Changes to an antibody Fv directed at ferrous iron transport protein A

The target is ferrous iron transport protein A from Chloroflexota: MNDVLNQTFPLSQAASGQTVRLARIEAGKKLKHRLTELGLTPGVSLTVIQDNGGPLLVSVRDSRVALGRGMADKMFVVGD

The starting Fv, with VH and VL each numbered sequentially, is: VH: EVQLVESGGGLVQPGGSLRLSCAASGFTFSDYHMSWVRQAPGKGLEWVSVINHDGDANYADSVKGRFTISRHNSKNTLYLQMNSLRAEDTAVYYCARSSNRYIVWGQGTTVTVSS VL: DIVMTQSPSFLSASVGDRVTITCRASQGVNIYTLAWYQQKPGKAPKLLIYAYNKLQSGVPSRFSGSGSGTEFTLTISSLQPEDFATYYCQQLDPYFTATFGQGTKLEIK

Structure prediction before any mutation:
């Protein structure tokens, strides 16, 4: 693959079925804290289960989490 | 049924202003990015602007400082305020529901900037 | 700034032909934002292919997408009369700024 896979991109731009690793969250402390409580911290692997253009359904550590596009836009990932 | 309907196009003189509207229905409007894409007569598609669900916006360099995208989520309406219009802004303006792809497009509204 | 360059800009073909249109990015793009659109005169664009190779619901299976790196291809395996149109590729940057290719007009020979 090209150099985009070596760079981060927002989770909301991942494809259905794609597994990615969370690299950083571009958000304030409050949102970062809430994502941490959901187990969504840098280094964690996520798999996109469903993306029909609205909220994303992802799998993290065998649990399913529904993410609004606003959260997903701010979660930068790399290909895993 | 998912629909986008643009309005507000027309004839305007250079330096004038115009406000476009896009009425959305059939989906949860606040969950999506919304975009404006224009097409000058006989030319290709040109992205103009995008606004996310929080109201953060990005603009093409050619319109930055002159155009303002906005949304009113409770009215399911997207807007484009166009100021300091120029002849090169003459185009059909499409409203599009966007995220990582543009699935739903409006029919377009025509803006003509001419003396 | 990313430039998306399509080739050819103009293509003449016959019904039944296999048609290939390419889109080259000036630098690497997120292939999962790479999309192809069809536009007929007087109409809004219609999504054909998203995530570089996934077929949009309701689009005939004769359309396919492929590619990697900076080069992407839309293929029509057996051209039909309704396929004469202009085709655009498109990508998004991480902040959802879109870039379209300049278009490829496909005409009947």
């Amino acid at each position: 693959m090209n150099d985009v896979l070596n760079q981060t991109f927002p989770l909301s731009q991942a494809a259905s079925g794609q597994t990615v690793r969370l690299a950083r969250i571009e958000a304030g402390k409050k949102l970062k804290h809430r994502l941490t409580e959901l187990g969504l911290t840098p280094g964690v692997s996520l798999t996109v289960i469903q993306d029909n253009g609205g909220p994303l359904l992802v799998s993290v550590r065998d649990s399913r989490v529904a993410l609004g596009r606003g959260m997903a836009d701010k979660m930068f990932v790399v290909g895993d | 049924e998912v629909q986008l309907v643009e309005s507000g196009g027309g004839l305007v003189q250079p330096g004038g202003s115009l406000r476009l509207s896009c009425a959305a229905s059939g989906f949860t409007f606040s969950d999506y990015h919304m975009s404006w894409v224009r097409q000058a007569p006989g030319k290709g598609l040109e992205w103009v602007s995008v606004i996310n669900h929080d109201g953060d916006a990005n603009y093409a360099d050619s319109v930055k400082g002159r155009f303002t995208i906005s949304r009113h989520n409770s009215k399911n309406t997207l807007y484009l305020q166009m100021n300091s219009l120029r002849a090169e802004d003459t185009a059909v303006y499409y409203c599009a529901r966007s995220s990582n792809r543009y699935i739903v497009w409006g029919q377009g509204t025509t803006v003509t900037v001419s003396s | 700034d990313i430039v998306m360059t399509q080739s050819p800009s103009f293509l003449s073909a016959s019904v039944g032909d296999r048609v290939t249109i390419t889109c080259r990015a000036s630098q690497g793009v997120n292939i999962y934002t790479l999309a192809w659109y069809q536009q007929k005169p007087g109409k809004a664009p219609k999504l054909l292919i998203y995530a570089y190779n996934k077929l949009q619901s309701g689009v005939p299976s004769r359309f396919s997408g492929s590619g990697s790196g900076t080069e992407f291809t839309l293929t029509i395996s057996s051209l039909q009369p309704e396929d004469f149109a202009t085709y655009y590729c498109q990508q998004l940057d991480p902040y959802f700024t879109a870039t379209f290719g300049q278009g490829t007009k496909l005409e009947i020979k």

All structures and effects on binding are computed, and should be read as plausible predictions rather than measurements.

1. With VL L92R+D93G+F96L, the interface is likely far worse than that of the reference, here the starting design. In the reference, VL Phe96 rests against target Pro10, Gln13 and Asp73, while VL Asp93 makes a backbone hydrogen bond to that glutamine and VL Leu92 grazes it. The mutant cannot be placed reliably, perhaps because it loses an aromatic surface and gains a flexible glycine.

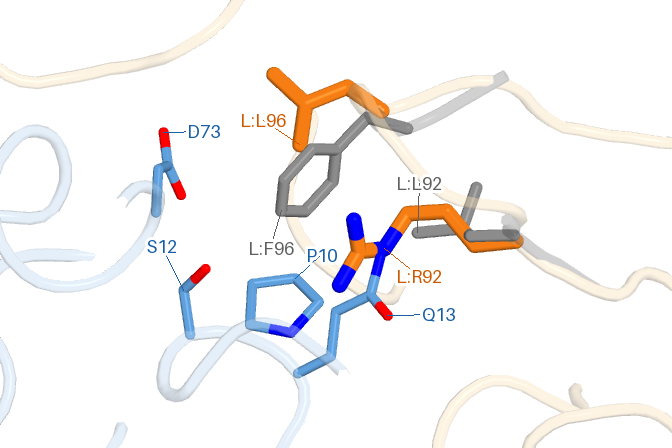
VL F96L and L92R are overlaid on the reference pose, with old side chains gray, new ones orange and target Pro10, Ser12, Gln13 and Asp73 blue. Dashes in these pictures mark polar contacts in a single prediction; the text counts only contacts that most of the models share.

2. Swapped into the reference, the VL I31T change is predicted to impair binding. VL Ile31 has no lasting target contact, whereas the threonine brushes target Asn2, and VH Tyr32 gains a hydrogen bond to the backbone of target Gly53. These gains do not explain the decline.

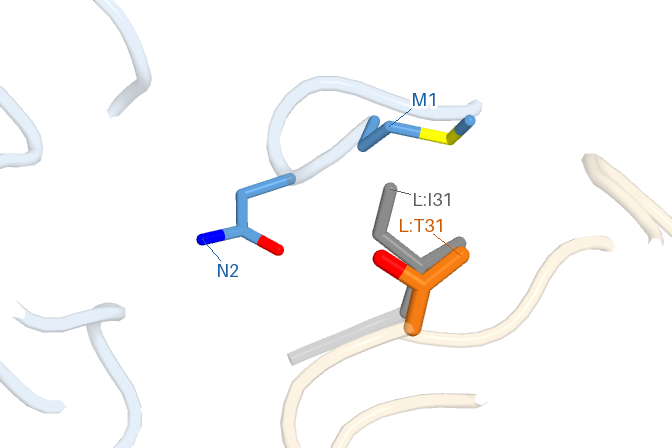
VL I31T is shown with target Met1 and Asn2.

3. Owing to VH D31N + VL G28K+T33L, the modelled complex weakens greatly. Beforehand, VL Thr33 lies against target Gln13, VH Asp31 skims target Pro55 and Arg69, and VL Gly28 skims target Asp3 and Val4. No dependable arrangement remains, possibly because the larger VL side chains crowd the interface.

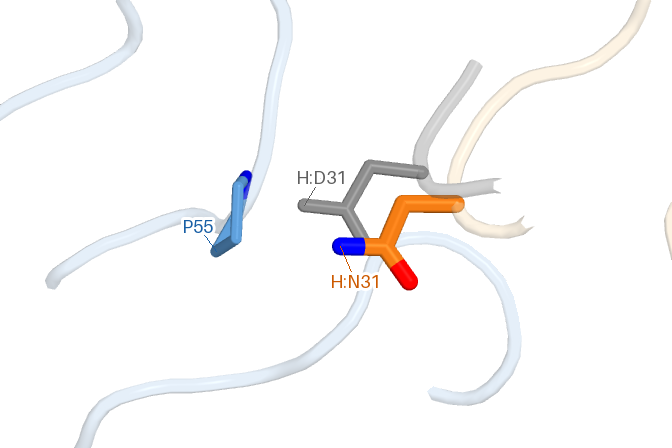
VH D31N is overlaid on the reference pose beside target Pro55.

4. With VL Y32N, the interface is likely better than that of the reference. The tyrosine leans on target Ala15 and Gln18. Asparagine keeps the alanine contact and hydrogen-bonds to both target Gln18 and the backbone of target Gln13, a residue that VH Asn100 now also contacts. A compact amide, able to donate and accept hydrogen bonds, seems to suit this polar patch better than a ring. This mutant becomes the reference.

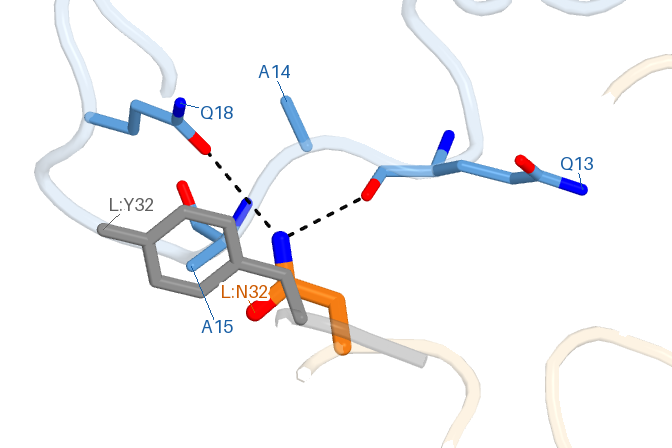
VL Y32N is shown with target Gln13, Ala14, Ala15 and Gln18.

5. Swapped into the reference, VL T33L+L92F greatly impairs predicted binding. Both positions keep their contact with target Gln13, close at VL 33 and marginal at VL 92, but VH Asn100 loses its packing there. The added hydrophobic bulk may disturb the fit around this glutamine, although the contacts hardly account for so large a drop.

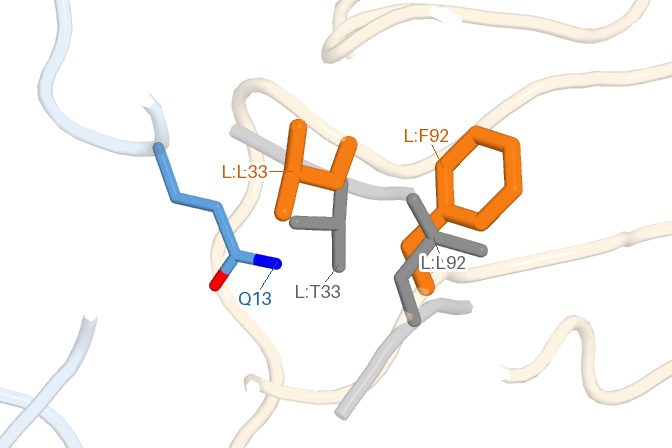
VL T33L and L92F are shown with target Gln13.

6. Owing to VH D31E + VL N32Y+D93E, the complex is expected to weaken sharply. Restoring tyrosine removes the VL Asn32 amide that bonds to target Gln13 and Gln18. The other changes lengthen acidic side chains near target Arg69 and Gln13. The mutant has no trustworthy placement, and the reversal probably explains only part of the loss, since the starting design accommodates tyrosine.

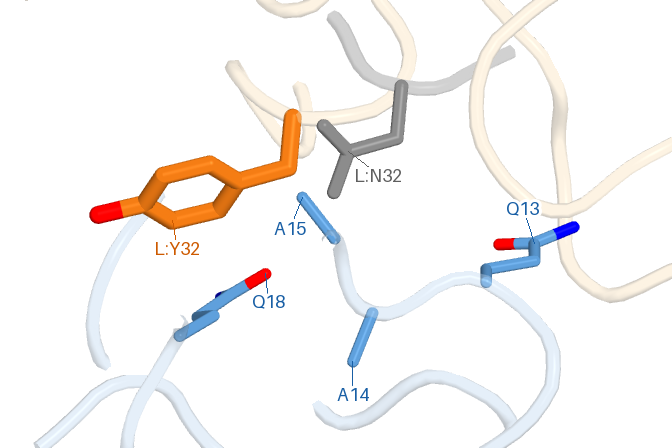
VL N32Y is shown with target Gln13, Ala14, Ala15 and Gln18.

7. With VL P94Y, the interface is likely far worse than that of the reference. The proline sits against target Phe76. Tyrosine instead lies along target Thr8, Phe9 and Pro10, and the neighbouring VL Tyr95 loses its own packing against target Phe76. The rigid proline may therefore hold CDR-L3 in a shape that brings those two rings together.

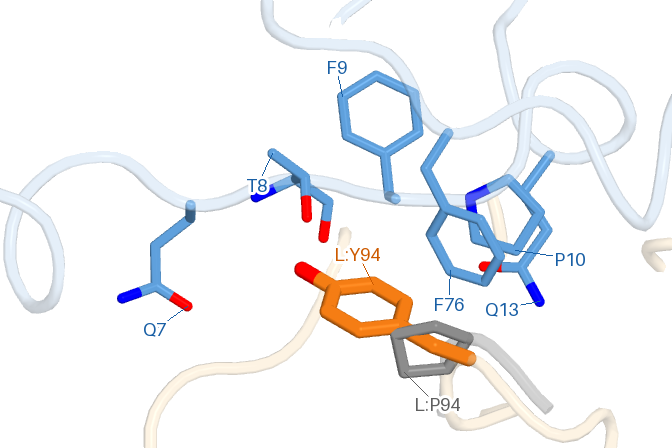
VL P94Y is shown with target Thr8, Phe9, Pro10 and Phe76.

8. Swapped into the reference, VL A51L+F96W boosts predicted binding. VL Trp96 retains the phenylalanine's packing against target Pro10 and Gln13 and exchanges target Asp73 for Ser12, while VL Leu51 just reaches target Ala15, which the alanine does not. VL Pro94 gains contact with target Phe9, and VH Asn100 loses a hydrogen bond to the target Ser12 backbone. The broader indole plausibly covers this surface better, though neither change is tested alone. Both are carried forward.

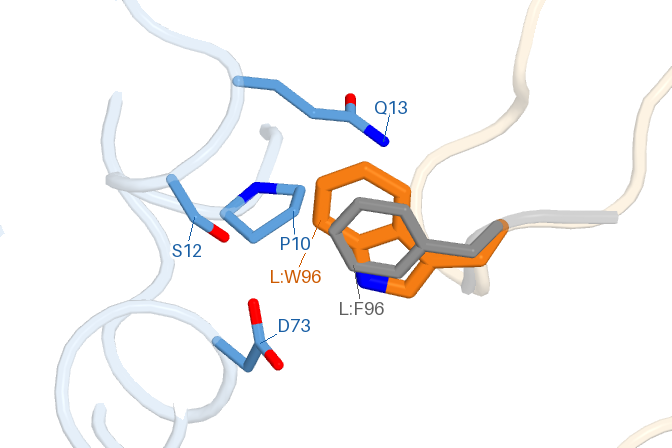
VL F96W is shown with target Pro10, Ser12, Gln13 and Asp73.

9. Owing to VL T33D+L92A+D93K, the computed complex weakens greatly. All three original residues touch target Gln13, and the mutant finds no reliable position. Rearranging charges around that glutamine while shortening the leucine may disrupt the surface that receives it.

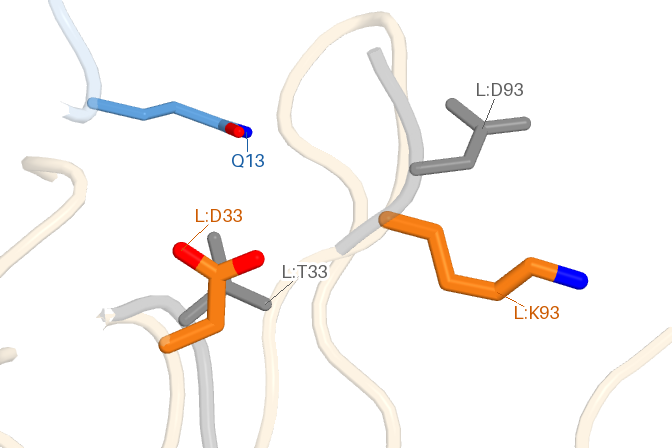
VL T33D and D93K are shown with target Gln13.

10. With VL T97I, the interface is likely about equal to that of the reference. Neither side chain makes persistent contact with the target, which may be why exchanging one β-branched residue for another matters little. The reference keeps threonine.

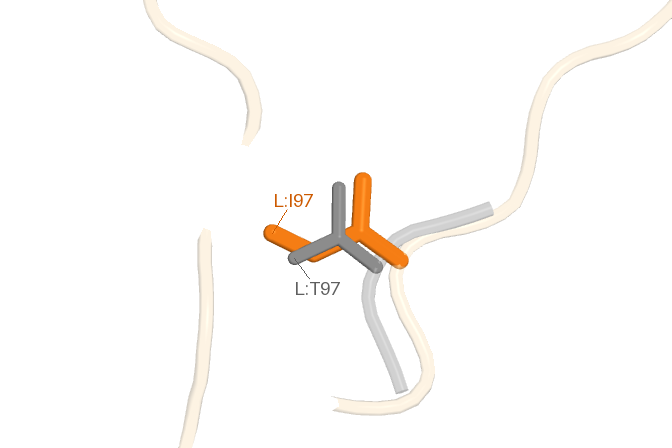
VL T97I is shown with no target residue near enough to draw.

11. Swapped into the reference, VL V29R+T33Y+W96L is predicted to impair binding severely. In the reference, VL Val29 grazes target Val4, VL Thr33 meets target Gln13, and VL Trp96 covers target Pro10, Ser12 and Gln13. The mutant's orientation is uncertain, so crowding in CDR-L1 and loss of the indole both remain possible causes.

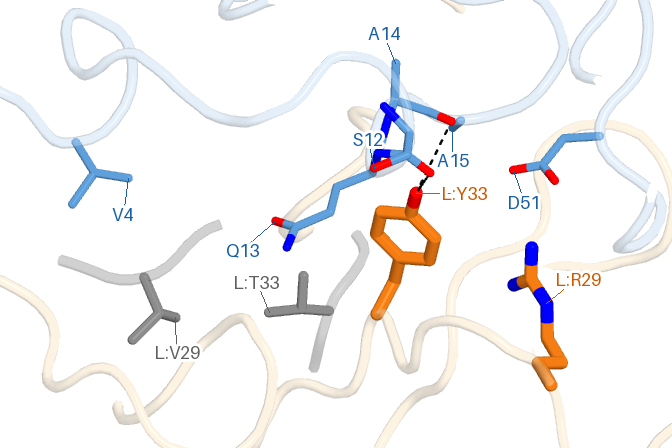
VL T33Y and V29R are shown with target Val4, Ser12 to Ala15, and Asp51.

12. Owing to VL L92Q+Y95K+W96A, the modelled complex weakens greatly. VL Tyr95 normally hydrogen-bonds to target Glu26 and rests against it and target Phe76, while VL Trp96 and, lightly, VL Leu92 meet target Gln13. No convincing arrangement survives. Lysine could in principle pair with the glutamate, but removing two aromatic side chains probably costs too much packing.

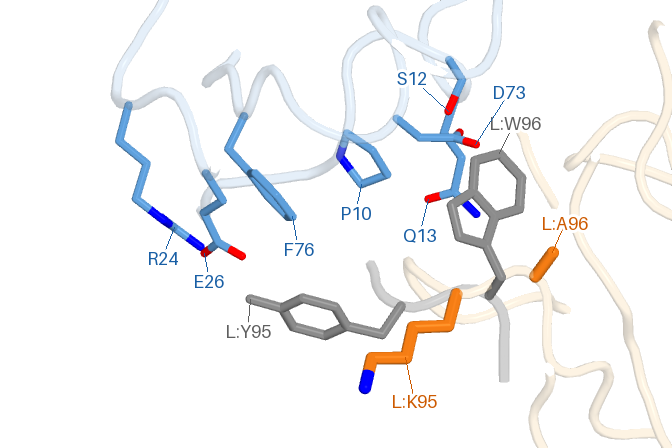
VL W96A and Y95K are shown with target Pro10, Ser12, Gln13, Arg24, Glu26, Asp73 and Phe76.

13. With VH S99P + VL L92F, the interface is likely worse than that of the reference. Unlike the serine, VH Pro99 brushes target Arg69, and VL Phe92, like the leucine, only skims target Gln13. New hydrogen bonds join VH Asn100 to target Asp51 and VL Trp96 to target Asp73. However, VL Pro94 and Trp96 lose their packing against target Phe9 and Pro10, respectively, suggesting that this nonpolar contact outweighs the added bonds.

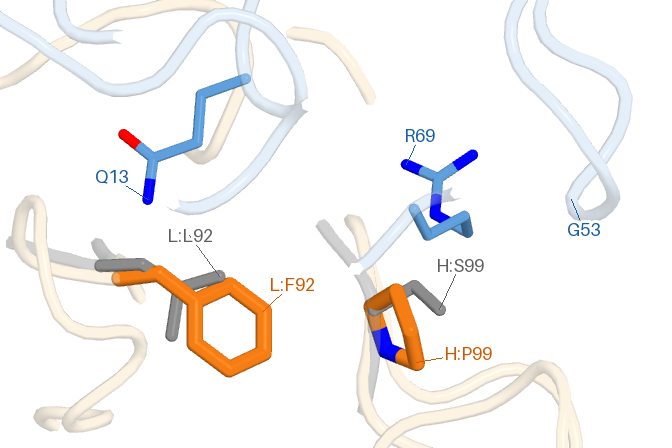
VH S99P and VL L92F are shown with target Gln13, Gly53 and Arg69.

14. Swapped into the reference, VL V29A+L92S sharply impairs expected binding. VL Val29 and Leu92 touch target Val4 and Gln13 only lightly, so their contacts do not explain why the mutant cannot be confidently placed. These hydrophobic side chains may instead support the binding loops from within.

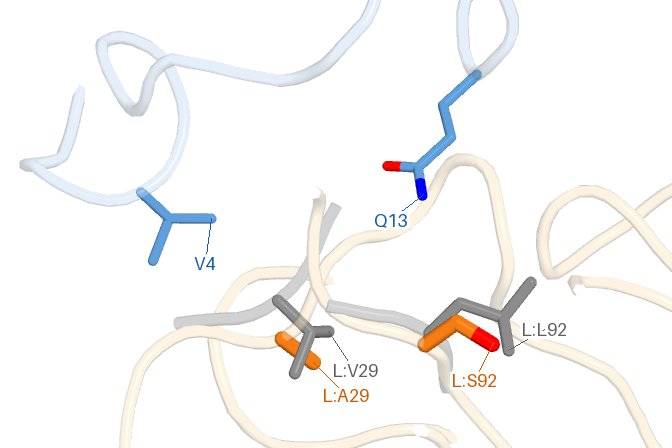
VL V29A and L92S are overlaid on the reference pose beside target Val4 and Gln13.

15. Owing to VH Y32Q+H33K+H53Q, the complex is predicted to strengthen. The hydrogen bond from VH His33 to target Asp73 becomes a salt bridge from lysine. VH Gln32 gives up the tyrosine's faint contact with target Gly53, and VH Gln53 grazes target Arg69, Gly70 and Asp73 in place of the histidine's packing against the glycine. VH Asn100 regains its bond to the target Ser12 backbone. The charge pair is a plausible source of the gain, although no mutant isolates it. All three changes enter the reference.

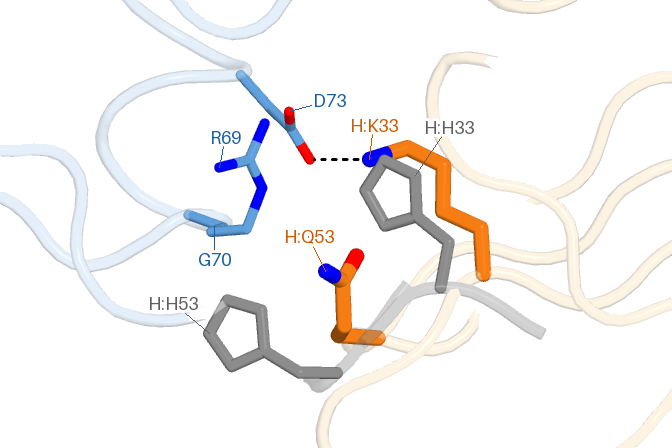
VH H53Q and H33K are shown with target Arg69, Gly70 and Asp73.

16. With VL N30G, the interface is likely far worse than that of the reference. VL Asn30 makes only glancing contact with target Phe9 and Gln13, yet the mutant has no dependable placement. Glycine may loosen CDR-L1, which must present VL Asn32 and Thr33 to the target.

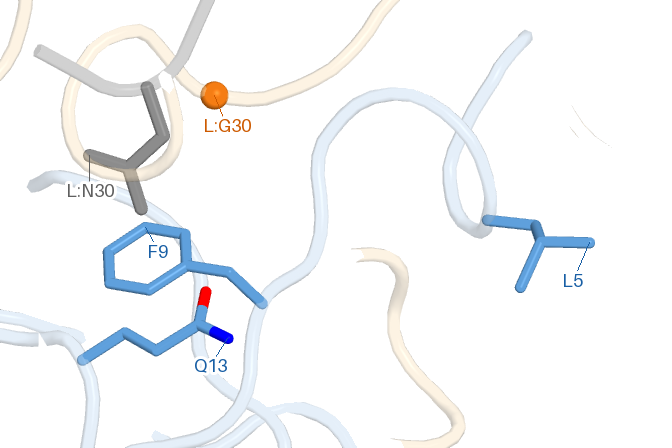
VL N30G is shown with target Leu5, Phe9 and Gln13.

The best design carries VH Y32Q+H33K+H53Q and VL Y32N+A51L+F96W, and is predicted to bind far better than the starting design, through a confidently modelled interface: VH: EVQLVESGGGLVQPGGSLRLSCAASGFTFSDQKMSWVRQAPGKGLEWVSVINQDGDANYADSVKGRFTISRHNSKNTLYLQMNSLRAEDTAVYYCARSSNRYIVWGQGTTVTVSS VL: DIVMTQSPSFLSASVGDRVTITCRASQGVNINTLAWYQQKPGKAPKLLIYLYNKLQSGVPSRFSGSGSGTEFTLTISSLQPEDFATYYCQQLDPYWTATFGQGTKLEIK

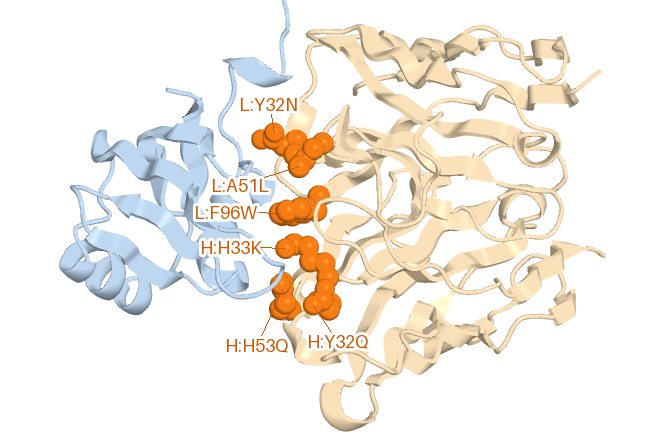
The final complex is shown with the target pale blue, the binder pale orange and side chains that differ from the start as orange spheres.

The predictions favor a binder that surrounds target Gln13. This calls for a small amide at VL 32, bonding to target Gln13 and Gln18, threonine packing at VL 33, the backbone hydrogen bond of VL Asp93, and a large aromatic at VL 96 over target Pro10, Ser12 and Gln13. Alongside, VL Pro94 rests against target Phe9, and VL Tyr95 meets target Phe76 while hydrogen-bonding to target Arg24 and Glu26. The favored VH offers complementary charges, Lys33 for target Asp73 and Asp54 for target Lys74, with VH Asn100 bonding to the target Ser12 backbone.

The predictions disfavor glycine at VL 30, threonine at VL 31 and tyrosine at VL 94, each tested alone. They also argue against shrinking VL 96 or replacing VL Val29, Thr33, Leu92, Asp93 or Tyr95, although that evidence comes only from combined changes.